The target is a bacterial methionine–tRNA ligase, the enzyme that attaches methionine to its transfer RNA. Our site spreads over strands, neighbouring loops and a short stretch of helix, and mixes charged side chains with a small hydrophobic patch.

Here is the target sequence: MGSTDADGALLDFERVDVRVGTVARCEAFPEGRYSTHVLWIDLGAELGRMKSLARLVHYGDPSALVGRQVLCLVGLEPRQIGSHTSQVLTLAVPDANGDAVLVVPDPNAAGGDVPAGGRLF

And here is our starting design, a helical minibinder of 92 residues: SVRERLERNVEYRREAVRLLEERGELEEFQRVNDRMMDSTDPEEQRRIVEEHSSDPEPSGGLLGARLGLAQNKGDYEAQEEILKEFIERLRQ

Here is the predicted structure of the unmutated complex.
Amino acid sequence: MGSTDADGALLDFERVDVRVGTVARCEAFPEGRYSTHVLWIDLGAELGRMKSLARLVHYGDPSALVGRQVLCLVGLEPRQIGSHTSQVLTLAVPDANGDAVLVVPDPNAAGGDVPAGGRLF
Amino acid sequence: SVRERLERNVEYRREAVRLLEERGELEEFQRVNDRMMDSTDPEEQRRIVEEHSSDPEPSGGLLGARLGLAQNKGDYEAQEEILKEFIERLRQ
Repeated sequence: MGSTDADGALLDFERVDVRVGTVARCEAFPEGRYSTHVLWIDLGAELGRMKSLARLVHYGDPSALVGRQVLCLVGLEPRQIGSHTSQVLTLAVPDANGDAVLVVPDPNAAGGDVPAGGRLF
Repeated sequence: SVRERLERNVEYRREAVRLLEERGELEEFQRVNDRMMDSTDPEEQRRIVEEHSSDPEPSGGLLGARLGLAQNKGDYEAQEEILKEFIERLRQ
């Protein structure tokens, strides 16, 4: 009898590929029906730069996102949204109104940025 | 799957970056690759590739342009083919 000796939730988590990226460029996406921003995200030398379209209503100044680190789910089917191809999902949690708040590395723990491309564990 | 294709891309890109660094071409590759990824104009994208088409081979600039065009489209198969071709040329 085959039995898994690992928790199914842990196995599912290990299959999910979430990486730290640094926002290299960000633009407003006013033509979007849902998304509000286009993010170009550096995911380190091995993954390169990828695009993410996201709804970020709290982040009204796109330039303020440049240089900040975010978490991204990678390995997704590319999706065409307007004239852009969205390749990764920028991770967020909802605030009280259901609006996205970005998930980021703890700025207090590392004394600065962490390496881009690092995998969530 | 797309995830498996991405994983192979990571492996090939790691090797290409190592080879580019050994040849002093990594900065040129990164500069051109970023320029291509940042472009939203198909005519500019074609021009960037054309600008590097006469580079002495193997070229970090040409790789950056061609790879960036495939990256911009999210085309993992094209990226893999481009990276393999580059690596094979350098191993000869």

At the outset, the binder's first helix lies against the target loops carrying E46, L47 and V74. Its second helix faces target R25, W40, D42 and R49, and its fourth reaches target K51 and Q87. Each step edits the working design, meaning the best one so far, and only improvements carry forward. Keep in mind that every structure and binding effect here is computed, not measured.

## Step 1: R13Q

What R13Q does, basically, is reduce predicted binding. Glutamine keeps the arginine's hydrogen bond to the backbone of target A45 and still rests against target E46, but no longer reaches L47. It also gives up a positive charge beside that acidic E46, which may be the cost.

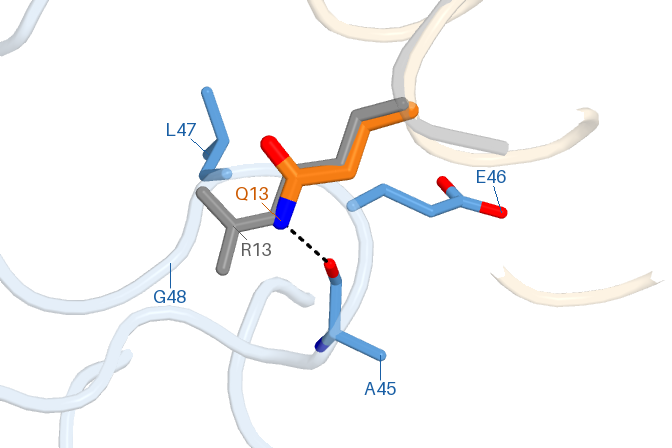
R13Q beside target A45, E46 and L47, with the old side chain in gray, the new one in orange and target residues in blue. These views use one predicted model apiece and draw its polar contacts as dashes; only those that persist from model to model count as bonds in the text.

## Step 2: D34N

The D34N mutant is expected to bind more avidly than the working design. The aspartate forms a salt bridge with target R49, but also sits close to target D42, another negative charge. Asparagine, neutral and similar in shape, still leans on R49. Removing the repulsion apparently outweighs losing the bridge, and we keep the edit.

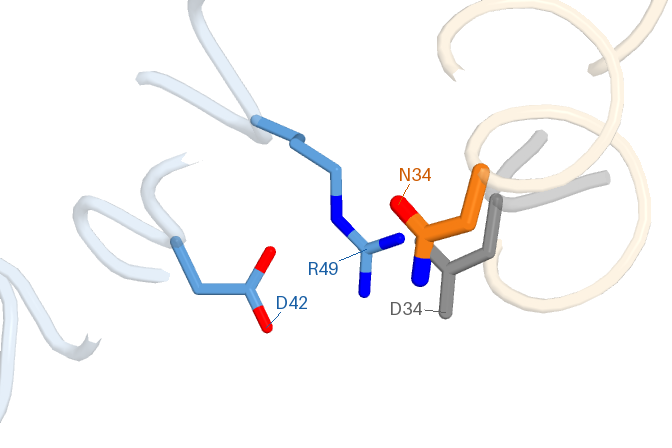
D34N with target D42 and R49.

## Step 3: L6F, A16V and N72Q

Together, L6F, A16V and N72Q boost predicted affinity. Phenylalanine covers target L47 and V74, as leucine does, and extends to G75. Glutamine adds a hydrogen bond to target K51, while binder position 16 has no lasting contact either way. Elsewhere, binder Y76 gains a hydrogen bond to the backbone of target L76, and binder R13 loses its bond to target A45. We cannot credit any one edit, and all three carry forward.

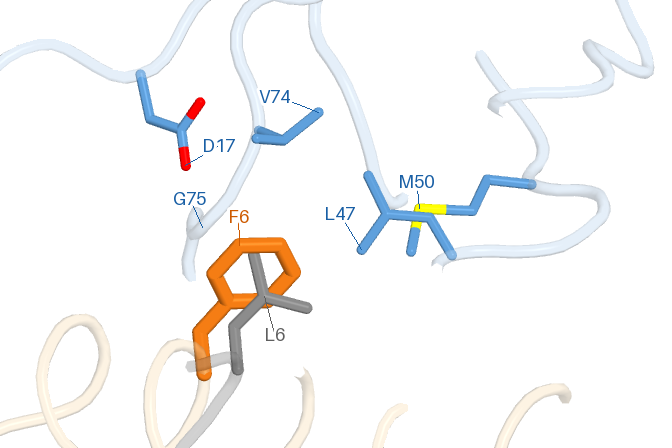
L6F among target L47, V74 and G75.

## Step 4: R13F

The prediction for R13F, in short: a setback. The ring keeps the arginine's contact with target E46 and adds target L47, so lost packing cannot explain it. What phenylalanine shares with the earlier glutamine is neutrality, which suggests that positive charge is useful here.

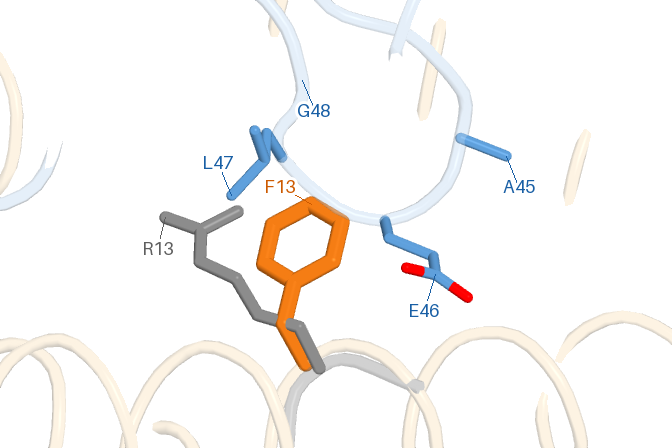
R13F next to target E46 and L47.

## Step 5: F6H, N34W and G74W

What F6H, N34W and G74W do is sharply reduce modelled binding. Histidine trades hydrophobic contact with target L47 for a hydrogen bond to target D17. Binder W34 spreads from target R49 onto D42, and binder W74 lies against target P78, T85 and Q87, where glycine makes hardly any contact. Meanwhile, the backbones of binder Q71 and Q72 lose their hydrogen bonds to the target. The added bulk may unsettle that region, though no single edit can be blamed.

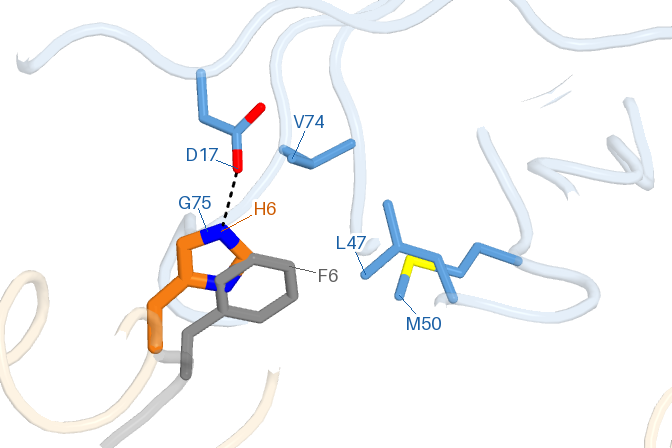
F6H with target D17, L47 and V74.

## Step 6: F6H, R13N and V17A

With F6H, R13N and V17A, the binder is predicted to hold on less avidly than the working design. Histidine again exchanges target L47 for D17. Asparagine bonds to the backbone of target E46 but lacks arginine's charge, and the small alanine loses valine's contact with target A45. The new hydrogen bonds seem not to repay what is given up.

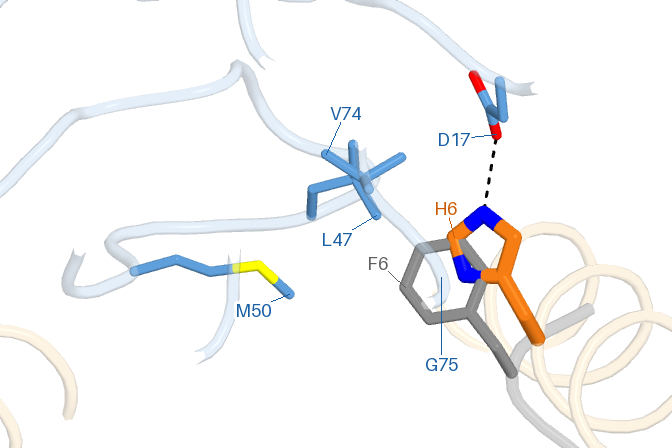
F6H near target D17, L47 and G75.

## Step 7: T40D

The T40D edit leaves predicted affinity about where it is. Threonine, in a binder loop, only grazes target W40 and H84. Aspartate forms salt bridges with target R25 and K51 but also approaches the negative target E27, so attraction and repulsion may cancel. The working design keeps threonine.

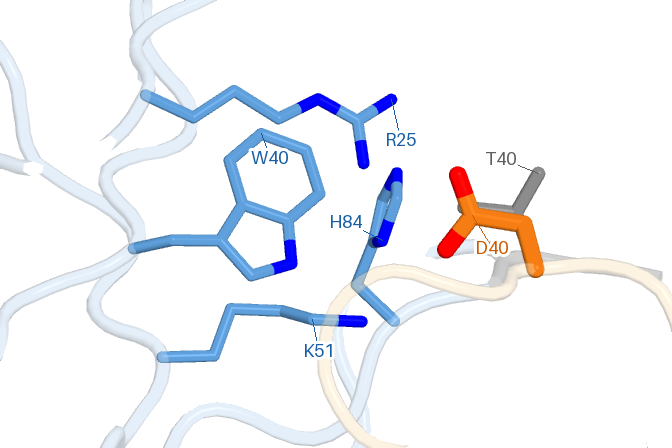
T40D amid target R25, W40, K51 and H84.

## Step 8: F6Y

To sum up F6Y: a neutral change in predicted binding, so it is not kept. Tyrosine hydrogen-bonds to target D17, as histidine does, while preserving phenylalanine's packing against target L47, V74 and G75. The ring seems to do the work, with the hydroxyl adding little.

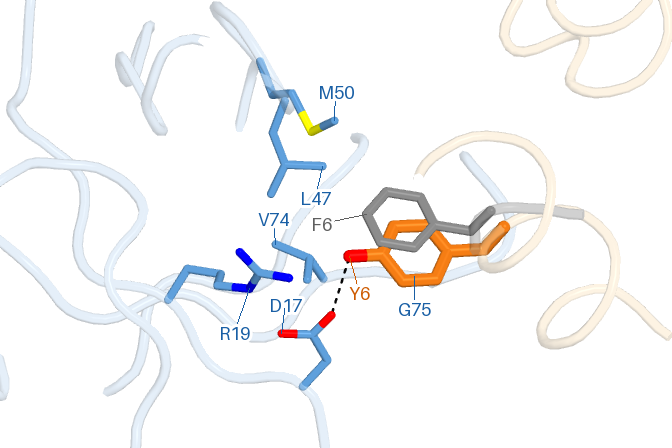
F6Y alongside target D17, L47, V74 and G75.

## Step 9: F6V, M37F and G74E

Basically, F6V, M37F and G74E cut predicted binding severely. Valine leaves the patch around target L47 and V74 and meets target P78 instead. Binder position 37 loses its backbone hydrogen bond to target W40, although the new ring touches that residue, and glutamate bonds to target T85. The whole binder shifts, perhaps because one packing side chain shrinks while another grows.

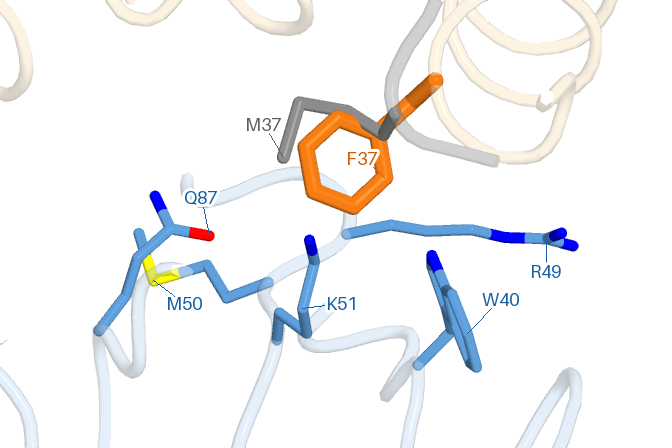
M37F with target W40, R49 and M50.

## Step 10: R14L, V17I and D38S

The mutant carrying R14L, V17I and D38S is expected to bind far less avidly than the working design. It cannot be placed reliably on the target, so we have no new contacts to read. The edits do remove the charges that pair binder R14 with target E46 and binder D38 with target R49, a plausible cause, but we cannot separate their effects.

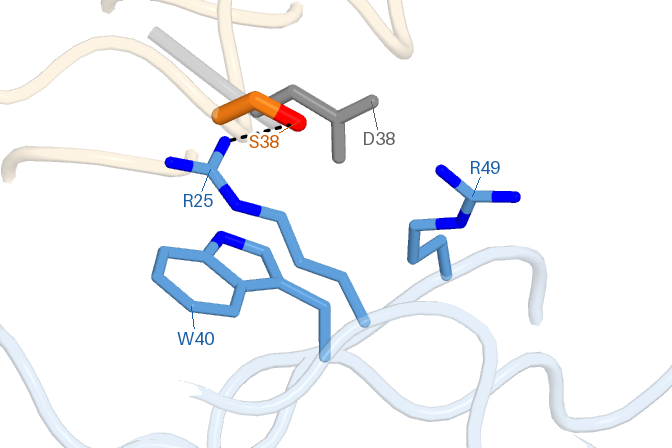
D38S shown with target R25, W40 and R49.

## Step 11: Q72T

The Q72T edit spares predicted affinity without improving it. Threonine loses the hydrogen bond to target K51 and keeps the one from its backbone to target T85. The bond to K51 therefore looks dispensable, though glutamine stays in the working design.

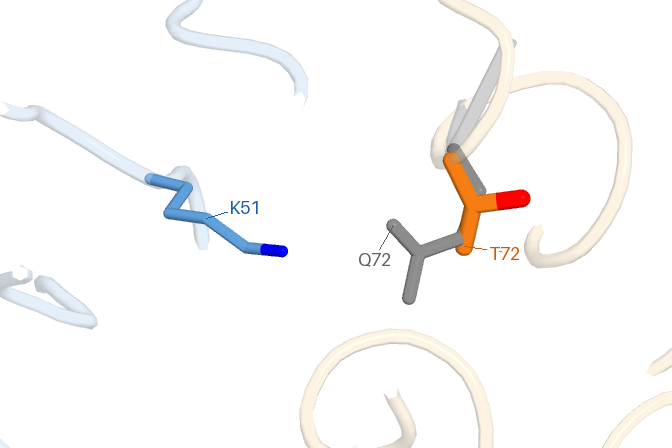
Q72T beside target K51.

## Step 12: D38A

The computed verdict on D38A: a large setback. The backbone still bonds to target R25, but alanine loses both the packing and the salt bridge with target R49. This time the edit stands alone, so we can infer that the aspartate side chain matters a great deal.

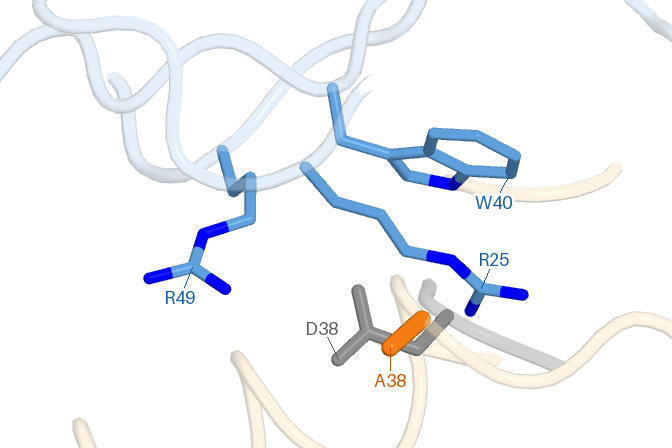
D38A near target R25, W40 and R49.

## Step 13: M37I

What M37I does is boost predicted binding, and it joins the working design. Like methionine, isoleucine rests on target R49 and bonds through its backbone to target W40, so its own contacts do not explain the gain. Further off, binder Q71 now engages target Q87 through its side chain instead of its backbone, and bonds to the backbone of target R49. Perhaps the stiffer, branched residue seats the binder a little differently.

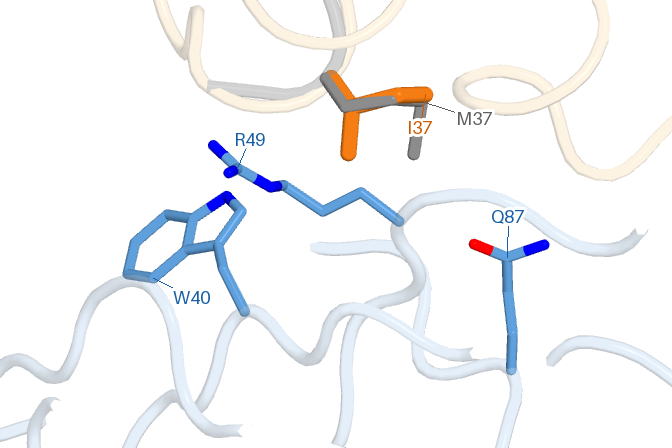
M37I with target W40, R49 and Q87.

## Step 14: R14H

The R14H mutant is predicted to bind much as the working design does, so arginine stays. Histidine remains against target E46, replacing the salt bridge with a hydrogen bond. A polar contact appears to be enough here.

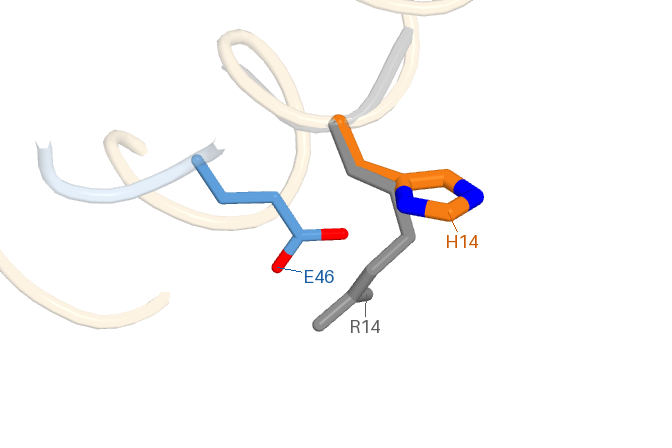
R14H next to target E46.

## Step 15: D38Q

The D38Q edit badly compromises predicted affinity. Glutamine touches target W40 and R49 and even hydrogen-bonds to the latter, but the salt bridge is gone, as are binder Q71's contacts with target R49 and Q87. At this position, it seems, a neutral hydrogen bond cannot stand in for a charge pair.

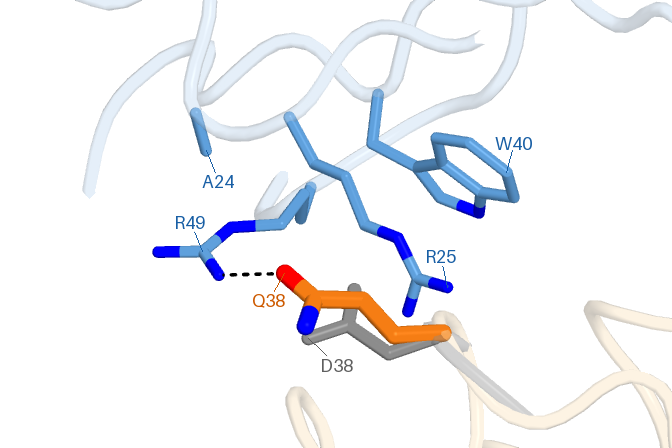
D38Q among target R25, W40 and R49.

## Step 16: F6L, R14K and Y76L

In summary, F6L, R14K and Y76L are a major predicted setback. Binder L6 holds target L47 and V74 but misses G75, and lysine touches target E46 without a salt bridge. At binder position 76, leucine loses tyrosine's hydrogen bond to the backbone of target L76 and its packing against target P78. Binder Q71 also lets go of target R49 and Q87. These losses may well add up.

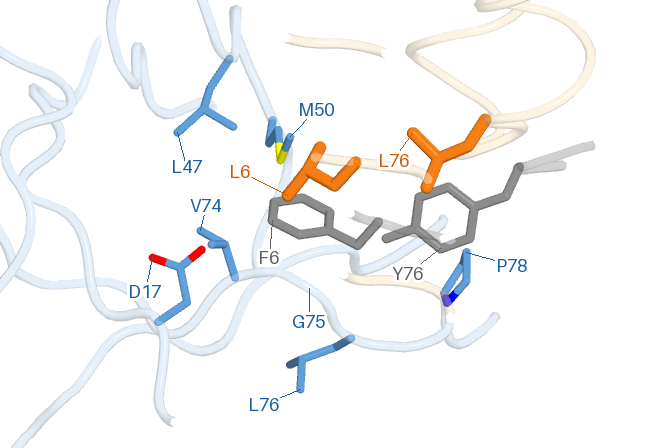
F6L and Y76L with target L47, V74, G75, L76 and P78.

## Step 17: D38K

What D38K does, simply put, is reduce predicted binding drastically. No dependable bound arrangement emerges, so we reason from chemistry. Lysine removes the salt bridge and would bring a positive charge up to target R49 and R25, both positive themselves.

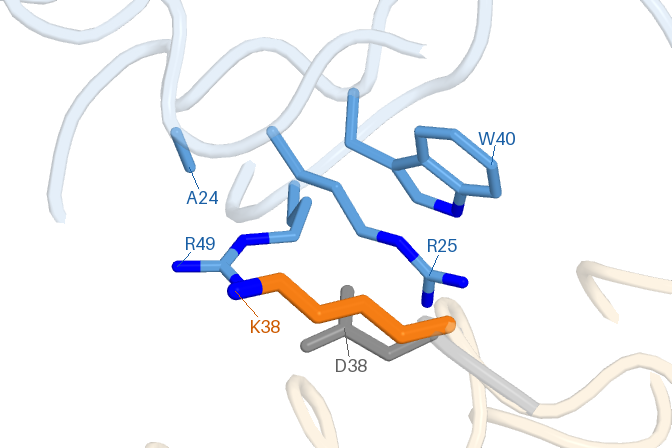
D38K laid onto the earlier design's pose, with target R25, W40 and R49.

## What this target wants

The best design overall comes from step 13. It carries L6F, A16V, D34N, M37I and N72Q, and is predicted to bind far better than the start, with a confidently modelled interface.

Here is its sequence: SVRERFERNVEYRREVVRLLEERGELEEFQRVNNRMIDSTDPEEQRRIVEEHSSDPEPSGGLLGARLGLAQQKGDYEAQEEILKEFIERLRQ

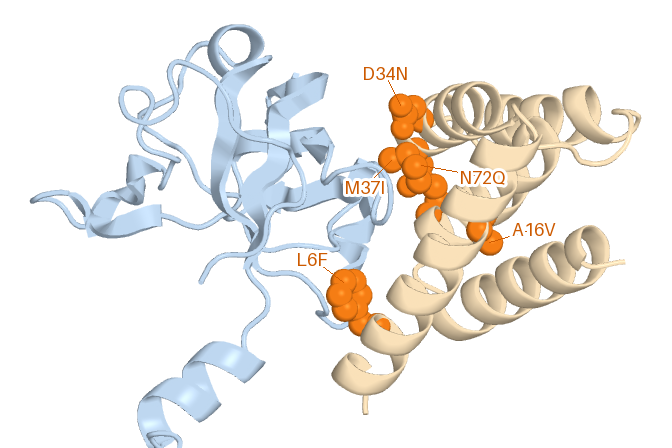
The whole final complex, with the target in pale blue, the binder in pale orange and side chains that differ from the start as orange spheres.

So what do the predictions favor? Most clearly, aspartate at binder position 38, paired with target R49. Nearby, they prefer neutral asparagine to aspartate at binder position 34, close to target D42, and isoleucine to methionine at binder position 37.

On the binder's first helix, they favor arginine at 13 beside target E46, and accept arginine or histidine at 14. Phenylalanine and tyrosine serve about equally at binder position 6, over target L47, V74 and G75, although their advantage over smaller residues is never isolated. Binder Q71 and Y76 complete the interface with hydrogen bonds to the target backbone, while binder position 72 takes glutamine or threonine.

The predictions argue against neutralizing or reversing the charge at binder position 38, replacing binder R13 with a neutral residue and, more tentatively, resizing several interface side chains at once. They favor an acid where it meets a positive partner without also approaching one of the target's own acids.